Nanobody mutants against a bacterial E2/UBC family protein

The target is E2/UBC family protein E from bacteria, possibly a single domain of it. The site the nanobody faces is made mostly of loops.

Target sequence: MSIPDRDTTFLRERGYEWEVVPDPAGSSCVIVRGFDVSGGGFTPAATDLMVRIPPQYPMTPLDMWYCDPPIRLSTNGQFAQASEVIESHIGRSWQRFSRHLNGGWRPGIDSLRSFFALIQRELQGAGRA

Starting nanobody: EVQLVESGGGLVQPGGSLRLSCAASGFTFRYWHMSWVRQAPGKGLEWIGRITYRGTTNYNPSLKSLVTISRDNSKNTLYLQMNSLRAEDTATYYCARESIFGDGDNDAYDIWGQGTTVTVSS

Predicted complex (target, then binder):
């Protein structure tokens, strides 16, 4: 199972430890292990971060990201807004962050890199894109 | 159930060495920062040091030369190596899971072990 070369180049460029797991429903699940979230004000300090790549990506947008273990705001121990739903994917339970790209999805332009900019802004703080 | 269990305490002579262990269960140990804290009889809590989930350590400057913190994520275990022990190192030693829920308080820990007692005496 593979994802587009531009996306594996991006993951490698960032030095992530990552894998791709096929989902029986047809998506490819990209997992980044040990994604640091302490800089964004979350606890625990890291989580496994998952993004589902739909079969018709990049024509179909990336949508939502997932965390295991669940992460909570370190200030009060609560889930961030719209992140309290737990879903089962690829034999694991994942906390779902219901987030979307602002300004709409641009096929052939937007990619895992542009989606990760949203993720990094929320989970690692501004300026980490 | 989230648990931390310290072990390895006991009686040791001055100048001796001791390694304490903290066994973690019920949570994803490898993704949490962890600390060691001690309390001498009749005294308040004294922070010894911490180790980040990536293995970077920070120590109380007054104890830095005497202690080394390490972790083994494959065994869900935190360690404290103590050397050149003195009578004033007699204390109950606790491991703690770091939480940052406290406002401006760097000692915000949400899970503690019950402690292991070290007595330094000839």
């Amino acid at each position: 199972m593979s994802i587009p070369d531009r996306d594996t180049t991006f993951l490698r460029e960032r030095g992530y430890e990552w894998e791709v797991v096929p989902d029986p429903a047809g998506s490819s699940c990209v997992i980044v292990r040990g994604f640091d979230v302490s800089g964004g004000g979350f606890t625990p300090a890291a989580t496994d971060l998952m993004v589902r790549i739909p079969p018709q990506y990049p024509m179909t947008p990336l949508d939502m990201w997932y965390c295991d273990p669940p992460i909570r705001l370190s200030t009060n121990g609560q889930f961030a807004q719209a992140s309290e739903v737990i879903e089962s994917h690829i034999g694991r339970s994942w906390q779902r962050f219901s987030r979307h790209l602002n300004g709409g999805w641009r096929p052939g332009i937007d990619s895992l890199r542009s989606f990760f900019a949203l993720i990094q802004r929320e989970l690692q703080g501004a300026g980490r894109a | 159930e989230v648990q931390l269990v310290e072990s390895g305490g006991g009686l040791v002579q001055p100048g001796g060495s001791l390694r304490l262990s903290c066994a973690a269960s019920g949570f994803t140990f490898r993704y949490w920062h962890m600390s060691w804290v001690r309390q001498a009889p009749g005294k308040g809590l004294e922070w010894i040091g911490r180790i980040t989930y990536r293995g970077t350590t920070n120590y109380n400057p007054s104890l830095k030369s005497l202690v080394t913190i390490s972790r083994d994520n494959s065994k869900n275990t935190l360690y404290l190596q103590m050397n050149s022990l003195r009578a004033e190192d007699t204390a109950t030693y606790y491991c703690a899971r770091e939480s940052i829920f406290g406002d401006g308080d760097n000692d915000a820990y949400d899970i503690w072990g019950q402690g292991t007692t070290v007595t330094v005496s000839s």

The site includes target Gly34, Asp36, the loop from Phe42 to Thr47, strand residue Asp48, Pro69, and the loop from Ser74 to Gly77. Numbering is sequential along each chain, with no antibody scheme. All structures and binding changes here are predicted, not measured.

1. Is Phe101Tyr something I'd regret ordering? No, it improves predicted binding and becomes the current lead. In CDR3, the binder's third variable loop, Phe101 has no stable contact. Tyrosine rests against target Ser38 and Ala45 and hydrogen-bonds to Thr43 and the Ala45 backbone, so the added hydroxyl probably anchors the ring.

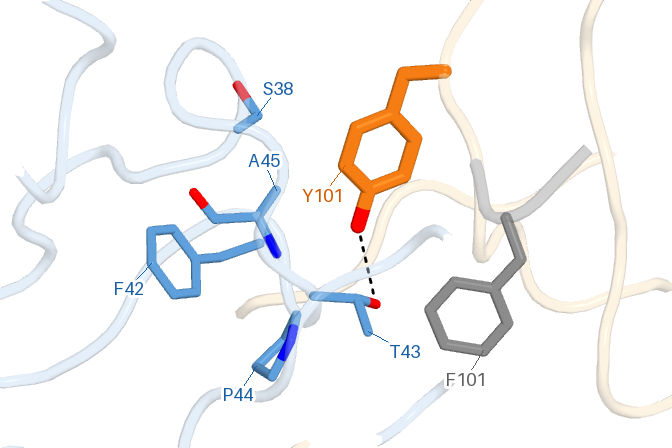
Phe101Tyr is shown with the old binder laid onto the new pose, the old side chain gray, the new one orange, and target residues including Ser38, Thr43 and Ala45 blue. The close-ups each come from a single predicted structure, whose polar contacts are dashed; the discussion ignores those that don't recur across predictions.

2. Would Tyr31Ile strengthen the binder's grip? No, the modelled grip is far weaker. Tyr31 in CDR1 lies against target Gly34, Ala46, Thr47, Asp48 and Pro69, hydrogen-bonding to Asp48 and the Gly34 backbone. The mutant has no reliable pose, plausibly because isoleucine lacks both the reach and the hydroxyl.

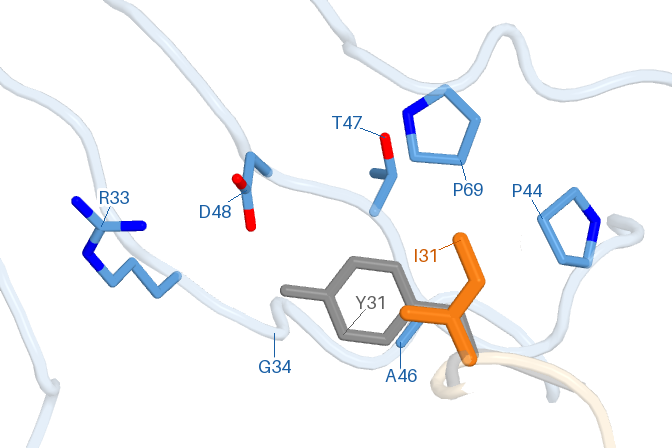
Tyr31Ile is laid onto the earlier pose beside target Gly34, Asp48 and Pro69.

3. Up, down or flat: where does Trp32Met send binding? Far down, by prediction. Trp32 in CDR1 leans on target Thr43 and Pro44, while the mutant cannot be placed with confidence. Aromatic rings stack well on proline, and flexible methionine may be a poor substitute.

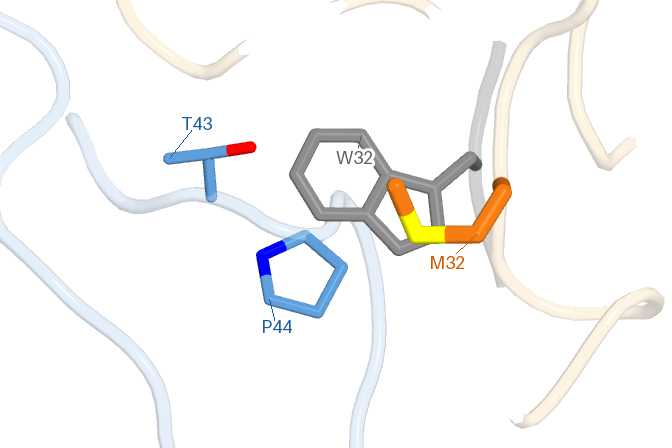
Trp32Met is shown with target Thr43 and Pro44.

4. What does Tyr31Asp do to the strength of the complex? It is predicted to weaken it greatly, and no dependable pose emerges. Aspartate removes the ring that spans the site and would bring negative charge toward target Asp48, which may add repulsion.

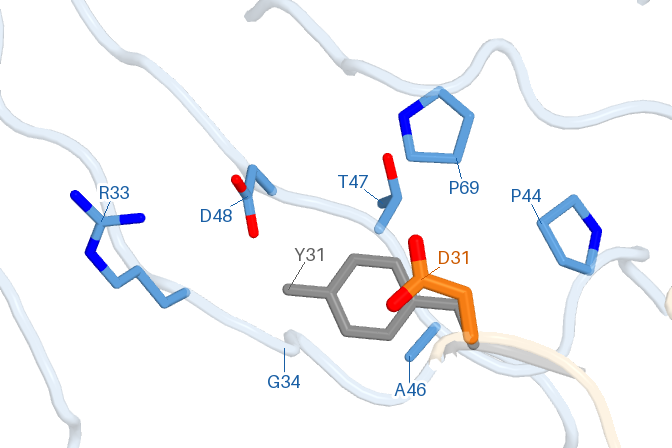
Tyr31Asp is laid onto the earlier pose near target Gly34, Asp48 and Pro69.

5. If we make Thr28Asp/Tyr101Arg, do we lose affinity? Yes, predicted affinity falls sharply. In the current lead, Thr28 in CDR1 touches target Pro69, and binder Tyr101 bonds to target Thr43 and Ala45. These uncharged partners may suit charged replacements poorly, but the pose is uncertain and neither mutation can be blamed alone.

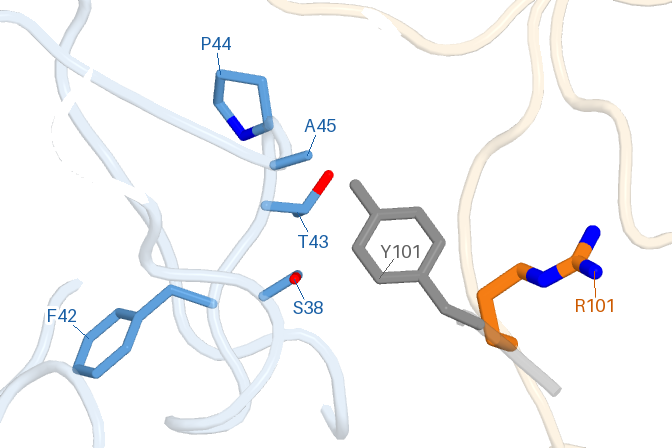
Tyr101Arg is shown with target Ser38, Thr43 and Ala45.

6. How does Tyr53His compare with the current lead in affinity? It is predicted to do far better, and takes over. This CDR2 residue keeps its hydrogen bond to target Asp36 and its contact with Ala45, but releases Ala46. The binder's Ser99 backbone now bonds to target Thr43, and binder Ile100 meets target Thr75 and Asn76. Binder Thr28, Trp32 and Tyr101 lose touch with target Pro69, Thr43 and Ser38, respectively. The smaller ring may let the nanobody resettle and engage more of CDR3.

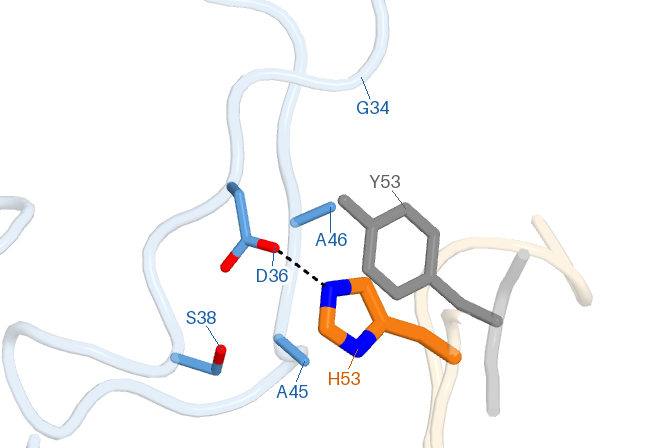
Tyr53His is shown with target Asp36, Ala45 and Ala46.

7. Would I regret ordering Glu98Val/Ser99Leu? No, computed binding improves, and both mutations join the current lead. Before and after, CDR3 position 98 only grazes target Thr43, while position 99 bonds to it through the backbone. Both side chains become hydrophobic, but the contacts do not explain the gain.

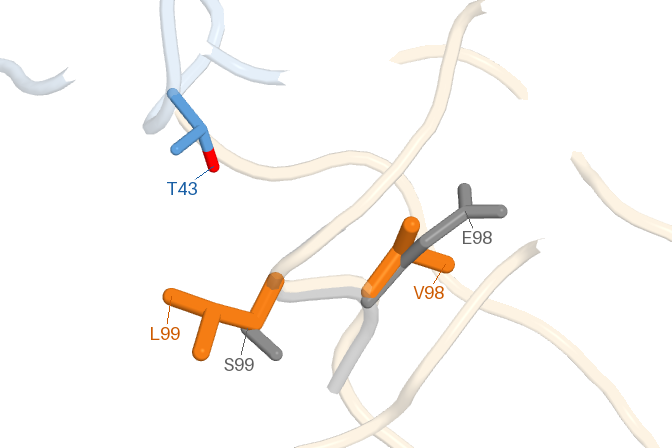
Glu98Val/Ser99Leu is shown with target Thr43.

8. Would Tyr31Phe/Tyr101Met tighten the grip? No, the predicted grip is much weaker. Binder Phe31 keeps most of the packing but loses the bonds to target Gly34 and Asp48. In the current lead, Tyr101 now sits against target Phe42, Thr43 and Ser74 and bonds to the Phe42 backbone; methionine retains only a backbone bond with Ser74. Both hydroxyls may matter, though their shares cannot be separated.

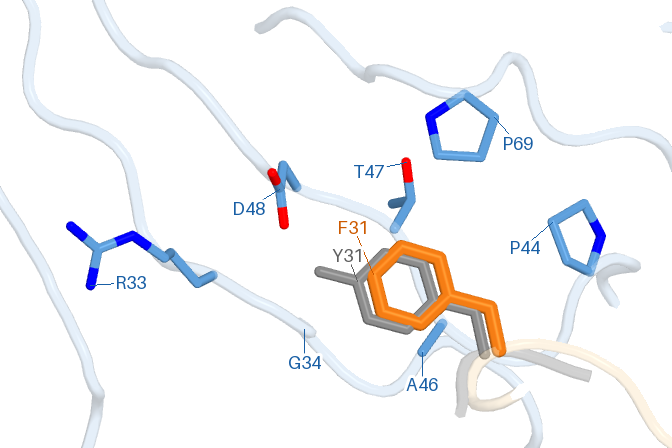
Tyr31Phe is shown with target Gly34, Asp48 and Pro69.

9. Is binding up, down or flat with Trp32Phe? Down, in the prediction. Both rings rest on target Pro44, so no lost partner explains the drop. Tryptophan's broader face may cover the proline better, which would also fit the poor showing of methionine.

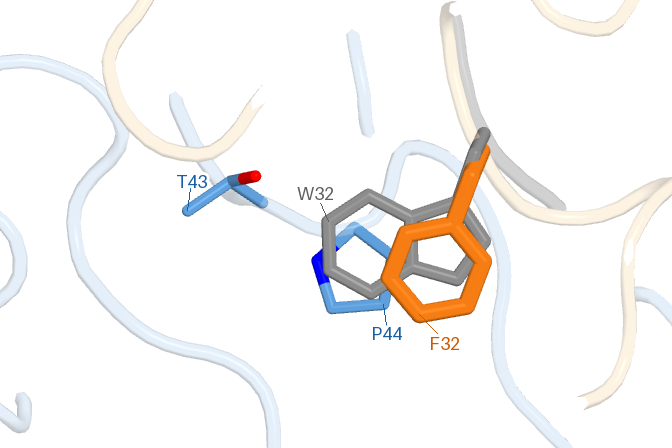
Trp32Phe is shown with target Thr43 and Pro44.

10. What does His53Asp/Leu99Tyr do to the complex? It greatly lowers its computed strength, leaving no trustworthy pose. Binder His53 bonds to target Asp36, which an aspartate would probably repel. Binder Leu99 holds target Thr43 through its backbone, a bond that needs no bulky ring. Either mutation could be responsible.

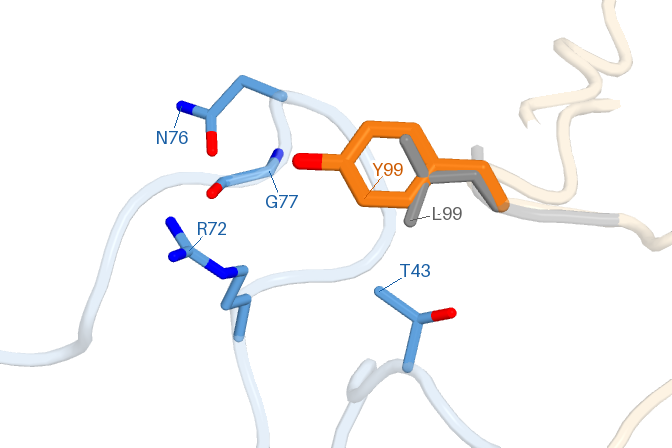
Leu99Tyr is laid onto the earlier pose near target Thr43, Arg72, Asn76 and Gly77.

11. Does Tyr31Leu/His33Trp cost affinity? Yes, expected affinity drops steeply. Binder Leu31 still touches target Ala46 and Pro69 but loses the Gly34 and Asp48 bonds. In CDR1, Trp33 presses on target Ser38 and Ala45, which histidine only brushes. Binder Tyr101 also gains contact with those two, while losing a bond to target Ser74. The gains apparently cannot offset losing Tyr31, though Trp33 is not tested alone.

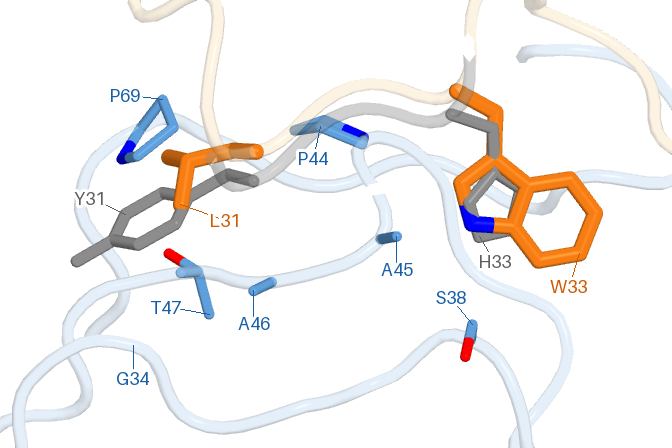
Tyr31Leu/His33Trp is shown with target Ser38, Ala45, Ala46 and Pro69.

12. How does Val98His measure up to the current lead? Its predicted affinity falls short. Either residue hardly reaches target Thr43. Binder Trp32 gains contact with that threonine, but binder Ile100 leaves target Ser74 and binder Tyr101 lets go of target Phe42. Position 98 may therefore act indirectly, by shaping CDR3.

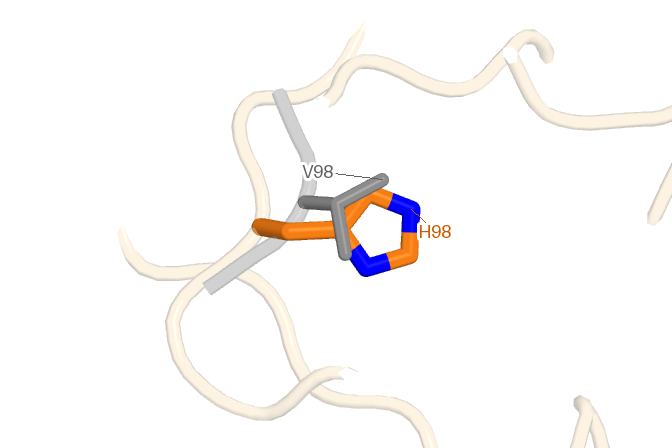
Val98His is shown with no target residue close enough to draw.

13. Is Tyr101Lys an order I'd regret? Probably, since modelled binding gets worse. Lysine keeps the backbone-to-backbone bond with target Ser74 but loses the Phe42 bond and the packing against Phe42, Thr43 and Ser74. A flexible, charged chain seems a poor stand-in for a hydroxyl-tipped ring.

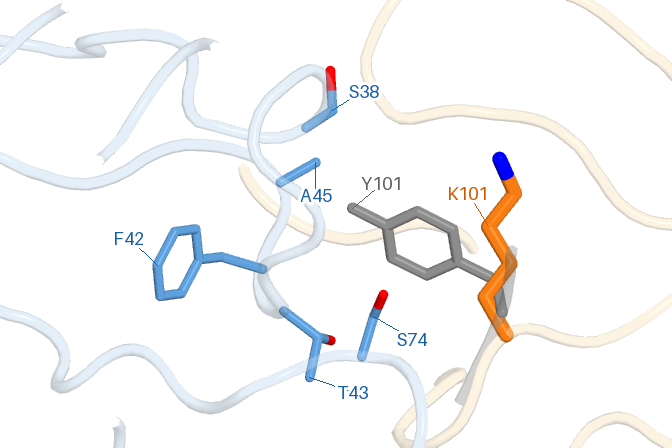
Tyr101Lys is shown with target Phe42, Thr43 and Ser74.

14. Would His33Val/Arg54His strengthen the hold on the target? No, predicted binding stays roughly level, and the current lead stands. In CDR2, Arg54's salt bridge to target Asp36 gives way to a histidine hydrogen bond, while binder position 33 remains marginal. Some CDR3 contacts with target Phe42 and Ser74 also lapse. The salt bridge appears replaceable, at least in this pairing.

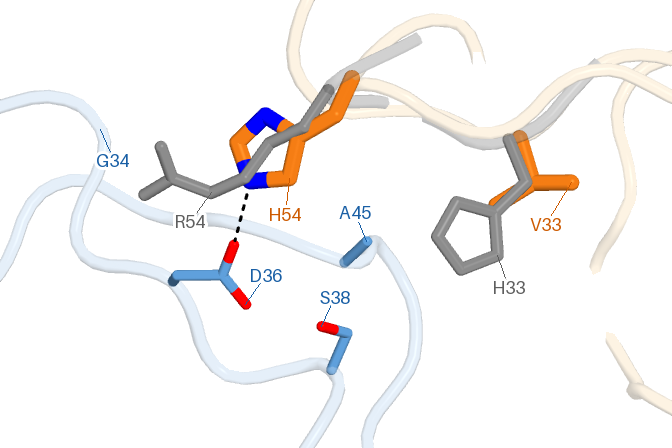
His33Val/Arg54His is shown with target Asp36, Ser38 and Ala45.

15. Up, down or flat: how does Tyr31Val affect binding? Predicted binding goes far down. Valine touches target Pro44 and Ala46 and keeps the backbone bond with Ala45, but misses Gly34, Thr47, Asp48 and Pro69. Backbone pairing seems insufficient without tyrosine's reach.

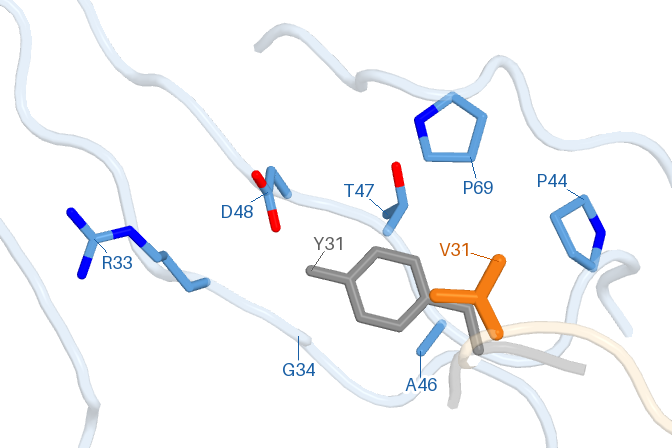
Tyr31Val is shown with target Gly34, Pro44, Ala46 and Asp48.

16. What does Arg30Glu do to the strength of the complex? Nothing notable is predicted, and it is not carried forward. Arg30 in CDR1 merely skims target Glu17, Arg33 and Gly34, and glutamate makes no lasting contact. This edge position probably contributes too little for charge reversal to matter.

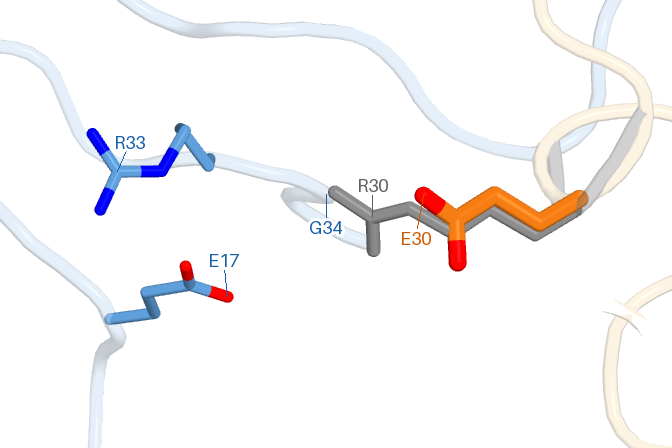
Arg30Glu is shown with target Glu17, Arg33 and Gly34.

The best design overall is mutant 7, carrying Tyr53His/Glu98Val/Ser99Leu/Phe101Tyr. It has a confidently modelled interface and is predicted to bind far better than the start.

Final sequence: EVQLVESGGGLVQPGGSLRLSCAASGFTFRYWHMSWVRQAPGKGLEWIGRITHRGTTNYNPSLKSLVTISRDNSKNTLYLQMNSLRAEDTATYYCARVLIYGDGDNDAYDIWGQGTTVTVSS

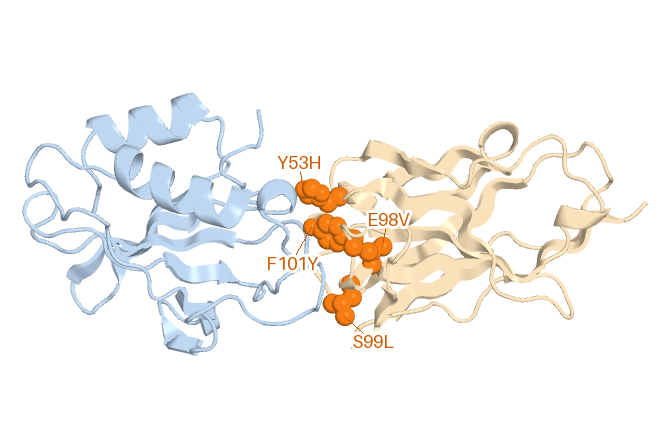
The whole final complex shows the target in pale blue and the binder in pale orange, with side chains that differ from the start as orange spheres.

The predictions favor a binder that holds the target's Phe42 to Thr47 loop with rings and backbone hydrogen bonds. Binder position 31 needs tyrosine to reach target Gly34 and Asp48, and position 32 does best with tryptophan on target Pro44. Binder position 53 prefers histidine beside target Asp36, and position 101 prefers tyrosine between target Phe42 and Ser74. The binder's Val98 and Leu99 are favored as a pair, next to Ile100, which covers target Ser74 to Asn76.

Binder positions 30, 33 and 54 look more forgiving. The predictions argue against aliphatic replacements at 31, smaller side chains at 32, histidine at 98, positive charge at 101, and acidic residues facing target Asp48 or, less certainly, Asp36.